The target is an HMA domain-containing protein from Bacteroidota.

Target sequence: MAQQIKLKTNVKCGACVTAITPAMNALNASHWEVDLKSPDRILTVEGETAAAEIMAALEKSGYKGESI

Starting nanobody, numbered sequentially along the chain: QVQLVESGGGSVQAGGSLRLSCAASGTVDSIVVMGWFRQAPGKEREGVAALLVDGGITYYADSVKGRFTVSLDNAKNTVYLQMNSLKPEDTALYYCAAALTFRSRPLRPSSYDYWGQGTQVTVSA

Predicted starting complex, target first:
């Protein structure tokens, strides 16, 4: 069963999405998505990736995530 | 709540060019990504190109890089696919698609919420 993790983020735009993509694609995740229209910019990740790994991937790219 | 209408398909000889258009209507400010897909008879629908509305970042399938260009006219809510150096292998029904959230694989059909009915492109040898 795939696990789904949601984080609040400061990913604000399309260029921000491009910036996080290399680090996010390096995670052991089957899928990830960002709701760019929401106030919290929710990042959803599916797969066997821990929240701490996702937060580290965002920080490596210059962004921040907070577990919900 | 999003409707997509493709146009610009047709027949052309190999080496020729076509420009496809996809006009979006309805709740268009919710659209985050627009994409082009194609399906040849007996094959699965495959991603061709995609464009992130904010910032204009583009994605291309390896088979079309350098030949196809996706672009957006925000004022008209219309995405274009300029197809140059066409090959018989490009023959397919071309679909426009729209997504309301960014998903990690923008050239996969599962990343999209709305679809057009398609426009036929036929490339003769």
């Amino acid at each position: 069963m795939a696990q789904q993790i949601k984080l609040k983020t400061n990913v604000k735009c399309g260029a921000c999405v491009t910036a996080i993509t290399p680090a996010m694609n390096a995670l052991n995740a089957s899928h990830w998505e960002v709701d760019l229209k929401s106030p919290d910019r929710i990042l959803t990740v599916e797969g066997e990736t821990a929240a701490a790994e996702i937060m580290a991937a965002l920080e490596k790219s210059g962004y921040k995530g907070e577990s919900i | 709540q999003v409707q997509l209408v493709e146009s610009g398909g047709g027949s052309v000889q190999a080496g020729g060019s076509l420009r496809l258009s996809c006009a979006a209507s309805g709740t268009v400010d919710s659209i985050v990504v627009m994409g082009w897909f194609r399906q040849a008879p007996g094959k699965e629908r495959e991603g061709v190109a995609a464009l992130l509305v904010d910032g204009g970042i583009t994605y291309y399938a390896d088979s079309v890089k350098g030949r196809f260009t996706v672009s957006l006219d925000n004022a008209k809510n219309t995405v274009y696919l300029q197809m140059n150096s066409l090959k018989p292998e490009d023959t397919a029904l071309y679909y426009c698609a729209a997504a309301l959230t960014f998903r990690s694989r923008p050239l996969r059909p599962s990343s999209y919420d709305y679809w057009g009915q398609g426009t036929q492109v036929t490339v003769s040898a």

Every structure and binding outcome described here is a computational prediction, not a measurement.

What change in affinity results from I57Q, in the binder's CDR2?

Prediction: Affinity rises over that of the starting design. Ile57 only grazes the target's Gly14 and Thr18, whereas Gln57 settles against Thr18, in a helix. A longer, flexible side chain with a polar tip plausibly suits this partly polar threonine. The mutant becomes the working design.

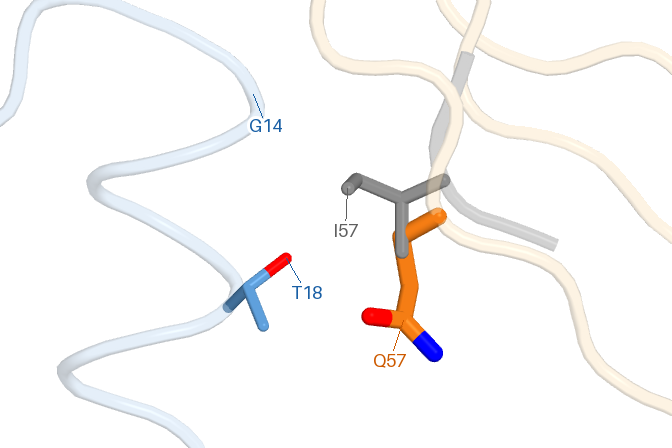
I57Q beside the target's Gly14 and Thr18, with the old side chain in gray, the new one in orange and target residues in blue. The close-ups each come from a single predicted structure, whose polar contacts are dashed; the description keeps to bonds found in a majority of the models.

Could you say whether S104V, in CDR3, is a favourable swap?

Prediction: No, it is strongly unfavourable. Ser104 rests against the target's Trp32, on a strand, and hydrogen-bonds to that residue's backbone through both its own backbone and its hydroxyl. With valine, no reliable complex emerges. Valine branches right next to the main chain, which may crowd this close backbone pairing. Ser104 stays.

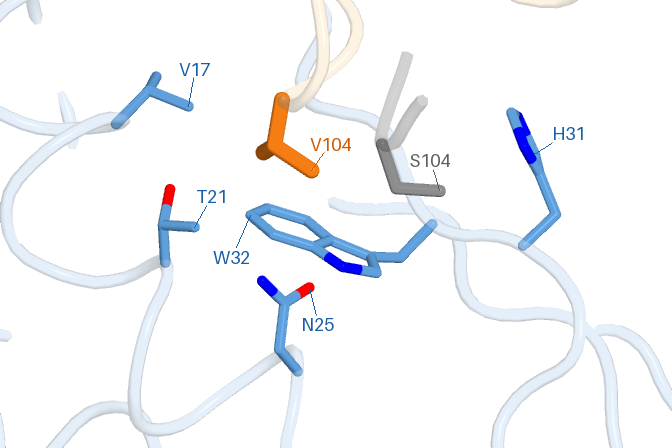
S104V with the target's Val17, Thr21, Asn25, His31 and Trp32.

How would T101N, also in CDR3, change the interaction with the target?

Prediction: It likely wouldn't change it. Thr101 lies against the target's Glu33, while Asn101 hydrogen-bonds to Glu33 and touches Asp35. An amide suits these acidic neighbours, but the new bond may only repay the cost of displacing water. The working design keeps threonine.

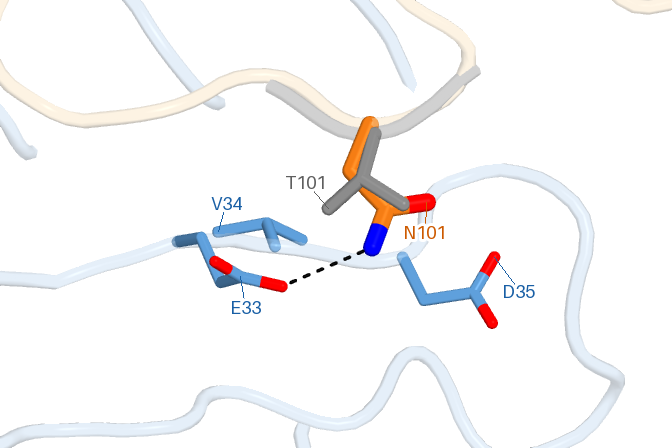
T101N with the target's Glu33, Val34 and Asp35.

Is the S104Y mutant better than the working design, worse, or the same?

Prediction: About the same. Tyr104 keeps the backbone pairing with the target's Trp32, spreads across Ser30, His31 and Trp32, and hydrogen-bonds to the backbone of the target's Ser30. These contacts seem to offset the loss of serine's hydroxyl bond, and they suggest that size alone was not valine's problem. The swap is not carried forward.

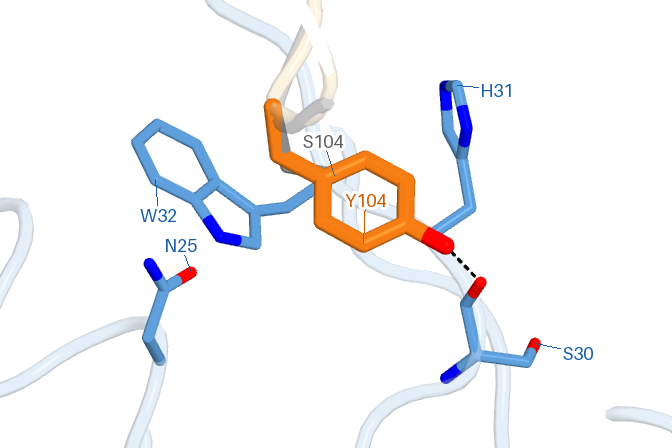
S104Y with the target's Asn25, Ser30, His31 and Trp32.

What happens to affinity with D29N, in CDR1?

Prediction: It holds steady. The binder's Asp29 hydrogen-bonds to the target's Lys37 through its backbone, and Asn29 does likewise. A main-chain bond needs no particular side chain, so the negative charge appears to matter little. Asp29 remains.

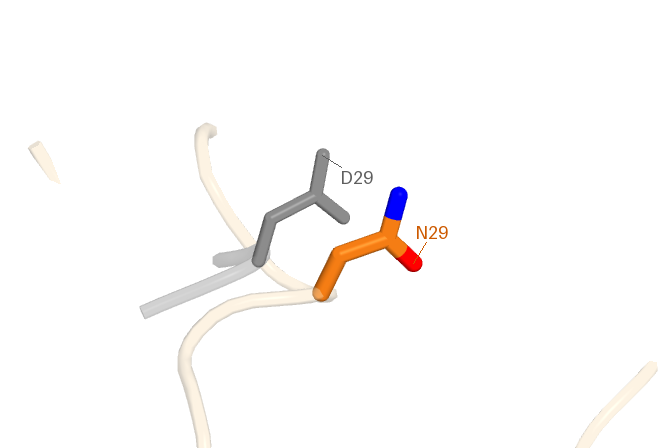
D29N, with no target residue near enough to be drawn.

Is R103N, in CDR3, a favourable change for binding?

Prediction: No, it is very unfavourable. Arg103 lies along the target's His31 and Glu33 and forms a salt bridge with Glu33. The asparagine mutant cannot be placed on the target with confidence. Short and neutral, asparagine probably supplies neither the reach nor the charge that this strand calls for, and arginine is retained.

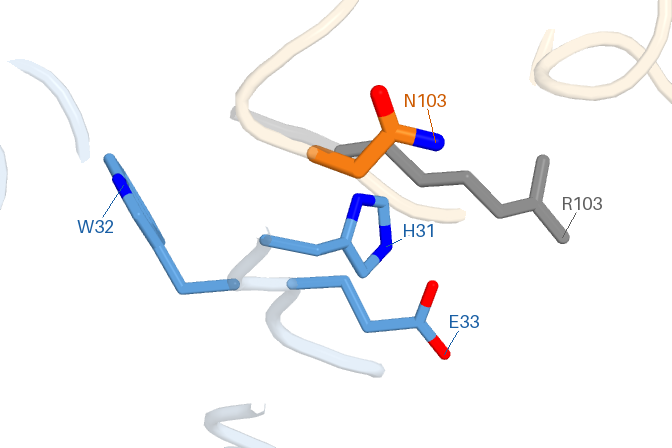
R103N with the target's His31, Trp32 and Glu33.

How would F102S, one position earlier in CDR3, affect the interaction?

Prediction: It would weaken it greatly. Phe102 sets its ring against the target's Val17 and Trp32, bridging helix and strand, while its backbone pairs with Val34. Serine yields no dependable binding arrangement. A small polar side chain would presumably leave that hydrophobic patch uncovered. Phe102 stays.

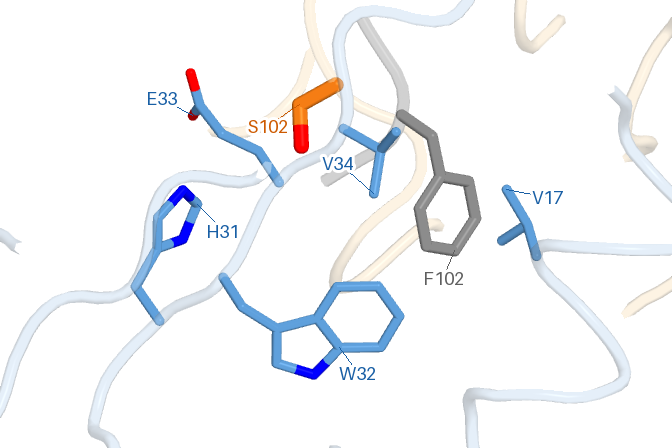
F102S laid onto the earlier design's pose, with the target's Val17, His31, Trp32, Glu33 and Val34.

Can you tell whether the D54L mutant, in CDR2, is better, worse or the same?

Prediction: Far worse. The side chain of Asp54 hydrogen-bonds to the backbone of the target's Gly14, at the start of a helix. Such sites expose backbone NH groups that welcome a carboxylate. Leucine cannot accept a hydrogen bond with its side chain, which may be why the modelled complex becomes uncertain. The swap is dropped.

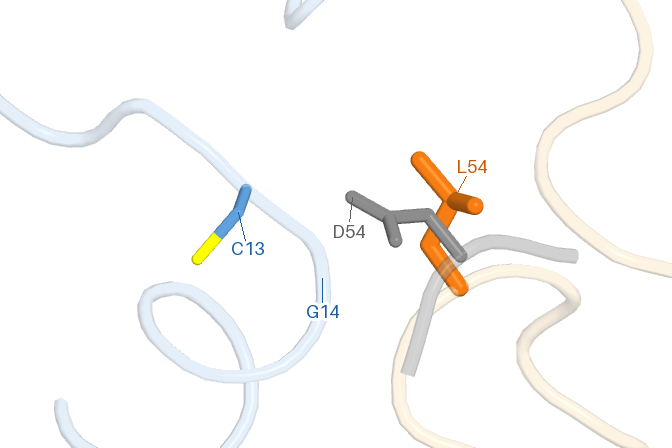
D54L with the target's Cys13 and Gly14.

What change in affinity follows from S30R, in the binder's CDR1?

Prediction: Affinity rises. The binder's Ser30 only brushes the target's Lys37, and Arg30 does no more. The contacts don't explain the gain, and a positive charge near a lysine is no obvious advantage. The mutant becomes the working design, which now carries I57Q and S30R.

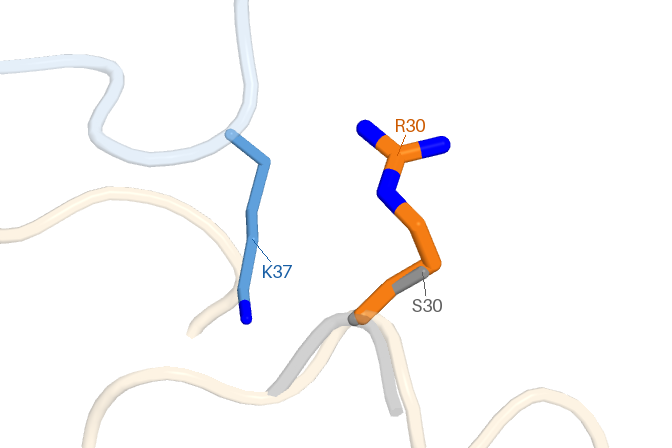
S30R beside the target's Lys37.

Could you say whether R103S is favourable?

Prediction: No, it is unfavourable. Serine has neither the length to lie along the target's His31 and Glu33 nor the charge to pair with Glu33, and no trustworthy pose is found. The setback is milder than with asparagine, but both suggest that a small polar group cannot stand in for Arg103, which is kept.

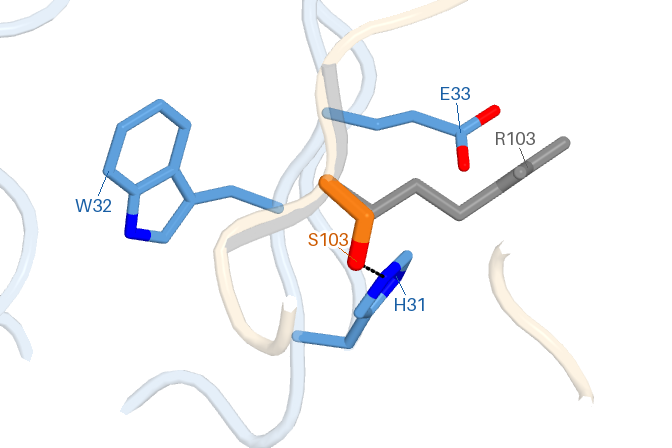
R103S with the target's His31, Trp32 and Glu33.

How would D54P alter the interaction?

Prediction: It would weaken it sharply. Like leucine, proline cannot reproduce the hydrogen bond from Asp54 to the backbone of the target's Gly14, and the binder's position is again left unresolved. Proline also removes a backbone NH and may distort CDR2, though the missing carboxylate is the simplest explanation for both mutants. Asp54 remains.

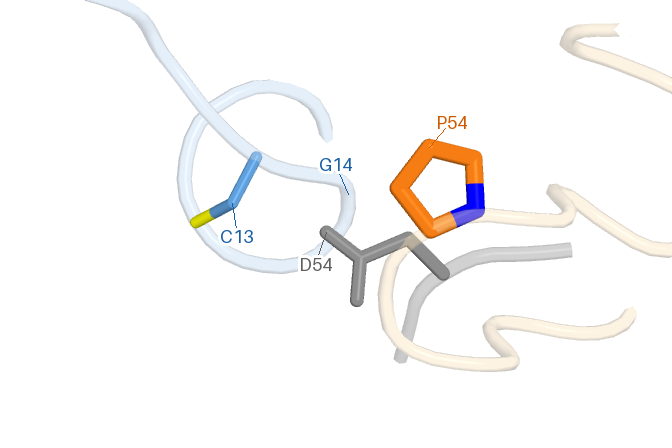
D54P with the target's Cys13 and Gly14.

Is the V32Y mutant, in the binder's CDR1, better, worse or the same as the working design?

Prediction: Much worse. The binder's Val32 nestles against Leu36 and Lys37 in a target loop. With tyrosine there, no convincing complex forms in the model. The space probably fits a compact hydrophobic group but not a large ring, so valine is retained.

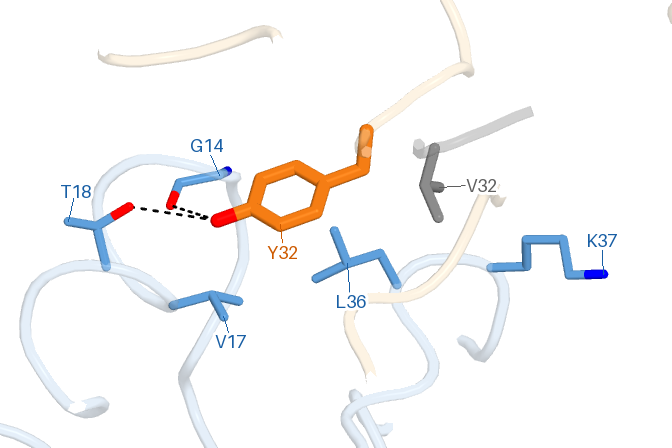
V32Y with the target's Gly14, Val17, Thr18, Leu36 and Lys37.

What does R105H, in CDR3, do to affinity?

Prediction: Affinity falls. Arg105 hydrogen-bonds to the backbone of the target's Ser30, whereas His105 hardly reaches that residue. Elsewhere, the binder's Gln57 gains contact with the target's Thr18, while the binder's Val32 loses contact with the target's Leu36, hinting at a small shift of the whole nanobody. Histidine is likely too short to preserve the bond, and Arg105 stays.

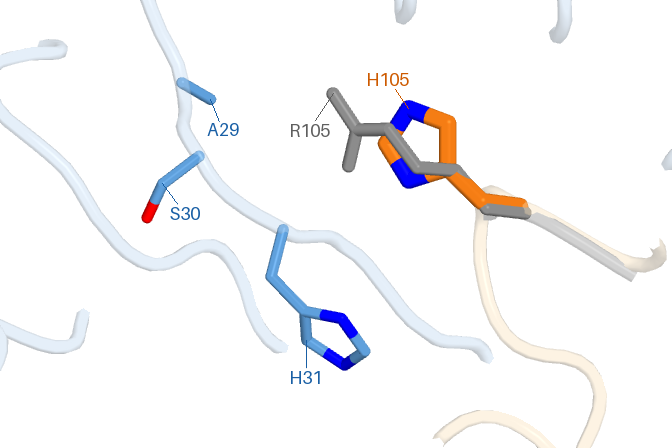
R105H with the target's Ala29, Ser30 and His31.

Is R105P a favourable swap?

Prediction: No, it is highly unfavourable. Proline has no donor to replace arginine's bond to the backbone of the target's Ser30, and the mutant has no well-defined place on the target. Its ring may also constrain CDR3 right beside the stretch that pairs with the target strand, which could explain a larger loss than histidine's. It is not adopted.

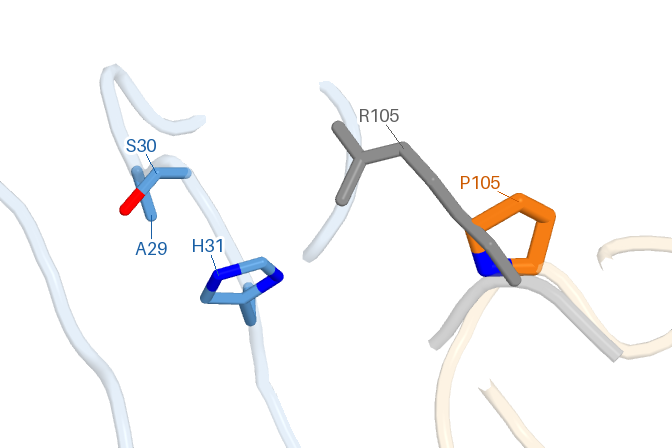
R105P with the target's Ala29, Ser30 and His31.

How would S104M change the interaction with the target?

Prediction: It would strengthen it. Met104 gives up serine's hydroxyl bond but preserves the backbone pairing with the target's Trp32, and it lies against both His31 and Trp32. Unlike valine, methionine is unbranched near the main chain, and it may adapt to these rings more readily than rigid tyrosine. S104M joins I57Q and S30R in the working design.

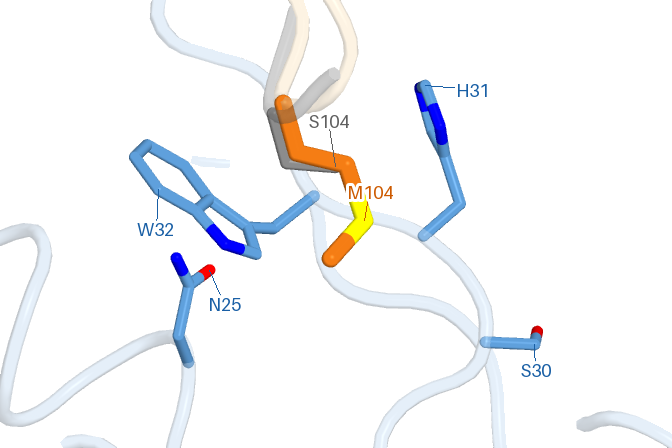
S104M with the target's Asn25, Ser30, His31 and Trp32.

Can you tell whether the F102W mutant is better, worse or the same?

Prediction: Far worse. Like phenylalanine, Trp102 touches the target's Val17 and Trp32 and pairs its backbone with Val34. The only contact lost is between the binder's Thr101 and the target's Val34, which hardly accounts for so large a drop. The bigger ring may strain the fit even while reaching the same partners. Phe102 is kept.

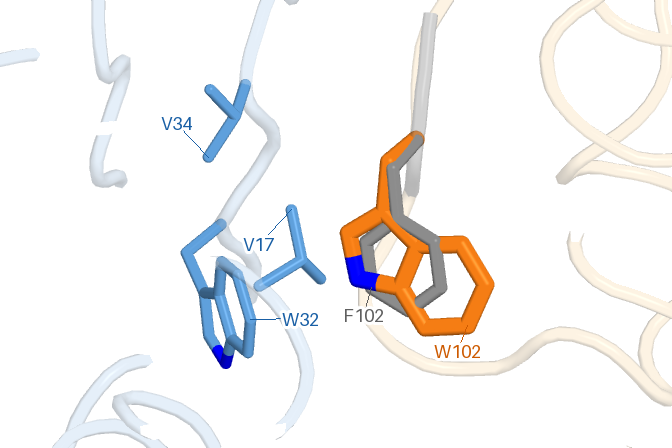
F102W with the target's Val17, Trp32 and Val34.

What change in affinity results from L52Y, in CDR2?

Prediction: Affinity falls steeply. Leu52 sits against the target's Gly14, where the absence of a side chain lets the binder come close to the helix. The tyrosine mutant gives no reliable pose, perhaps because its long, stiff side chain prevents that approach. Leucine stays.

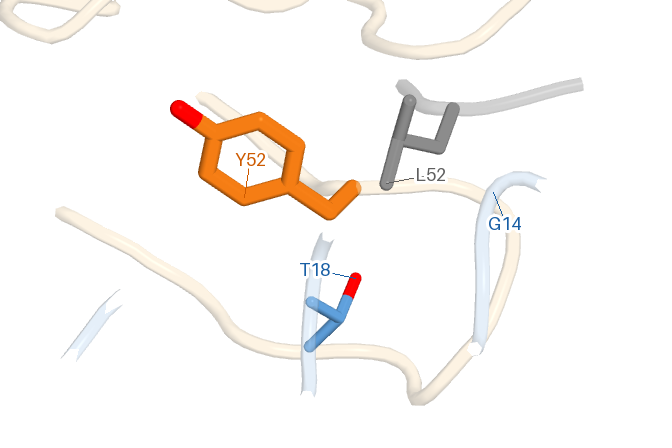
L52Y with the target's Gly14 and Thr18.

Could you say whether V53L, next door in CDR2, is favourable?

Prediction: Yes, strongly favourable. Val53 has no consistent contact with the target, while Leu53 forms a main-chain hydrogen bond with the target's Gly14. Its neighbours gain too: Leu52 meets the target's Val17, Asp54 pairs backbones with the target's Ala15, and the backbone of Gln57 bonds to the target's Thr18. Since the new side chain is not what touches the target, it probably acts by reshaping CDR2 to seat it against the helix. The swap enters the working design.

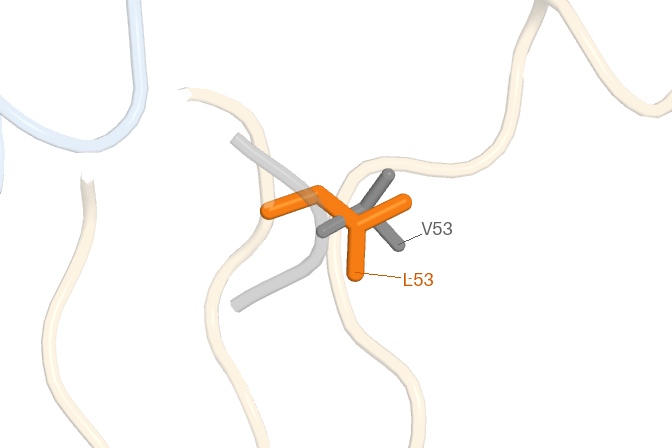
V53L, with no target residue close enough to be shown.

How would F102Y affect the interaction?

Prediction: It would weaken it greatly. Phe102 still lies against the target's Val17 and Trp32 and pairs with Val34, yet adding one hydroxyl leaves the complex without a credible arrangement. That polar group may be forced into a snug, hydrophobic space. Together with serine and tryptophan, this points to a site selective for both size and polarity. Phenylalanine remains.

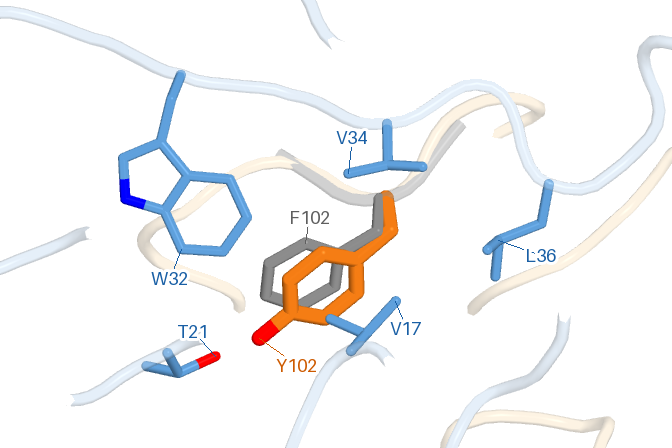
F102Y with the target's Val17, Thr21, Trp32, Val34 and Leu36.

The best design overall carries S30R, V53L, I57Q and S104M. It is predicted to bind far better than the starting nanobody, with a confidently modelled interface.

Final sequence: QVQLVESGGGSVQAGGSLRLSCAASGTVDRIVVMGWFRQAPGKEREGVAALLLDGGQTYYADSVKGRFTVSLDNAKNTVYLQMNSLKPEDTALYYCAAALTFRMRPLRPSSYDYWGQGTQVTVSA

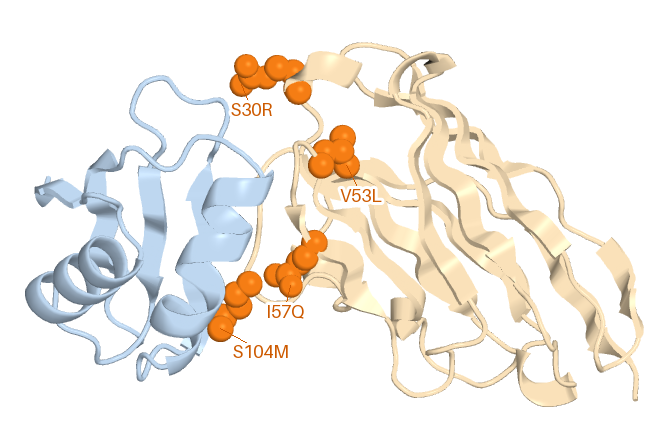
The whole final complex, with the target in pale blue, the binder in pale orange and the side chains that differ from the start as orange spheres.

What, then, does this target want from a binder? The predictions favour a CDR3 that pairs its backbone with the target strand at Trp32 and Val34. Along that loop they favour phenylalanine at 102 against the target's Val17 and Trp32, arginine at 103 for the salt bridge to Glu33, flexible methionine at 104 over His31 and Trp32, and arginine at 105 to reach the backbone of the target's Ser30. Binder position 101 accepts threonine or asparagine.

At the target helix, they favour a closely seated CDR2. That means leucine at 52 against the target's Gly14 and Val17, leucine at 53, apparently to shape the loop, aspartate at 54 by Cys13, Gly14 and Ala15, and glutamine at 57 against Thr18. In CDR1, compact valine at 32 suits the target's Leu36 and Lys37, and position 29 takes aspartate or asparagine. Arginine is preferred at 30, where it rests on the target's Lys37 in the final model, though the reason for its benefit is unclear.

The predictions argue against tyrosine at binder positions 32 and 52, a smaller, larger or more polar replacement for Phe102, shorter side chains at 103 and 105, valine at 104, leucine at 54, and proline at 54 or 105. Above all, they favour side chains that fit their space while letting the two backbones meet.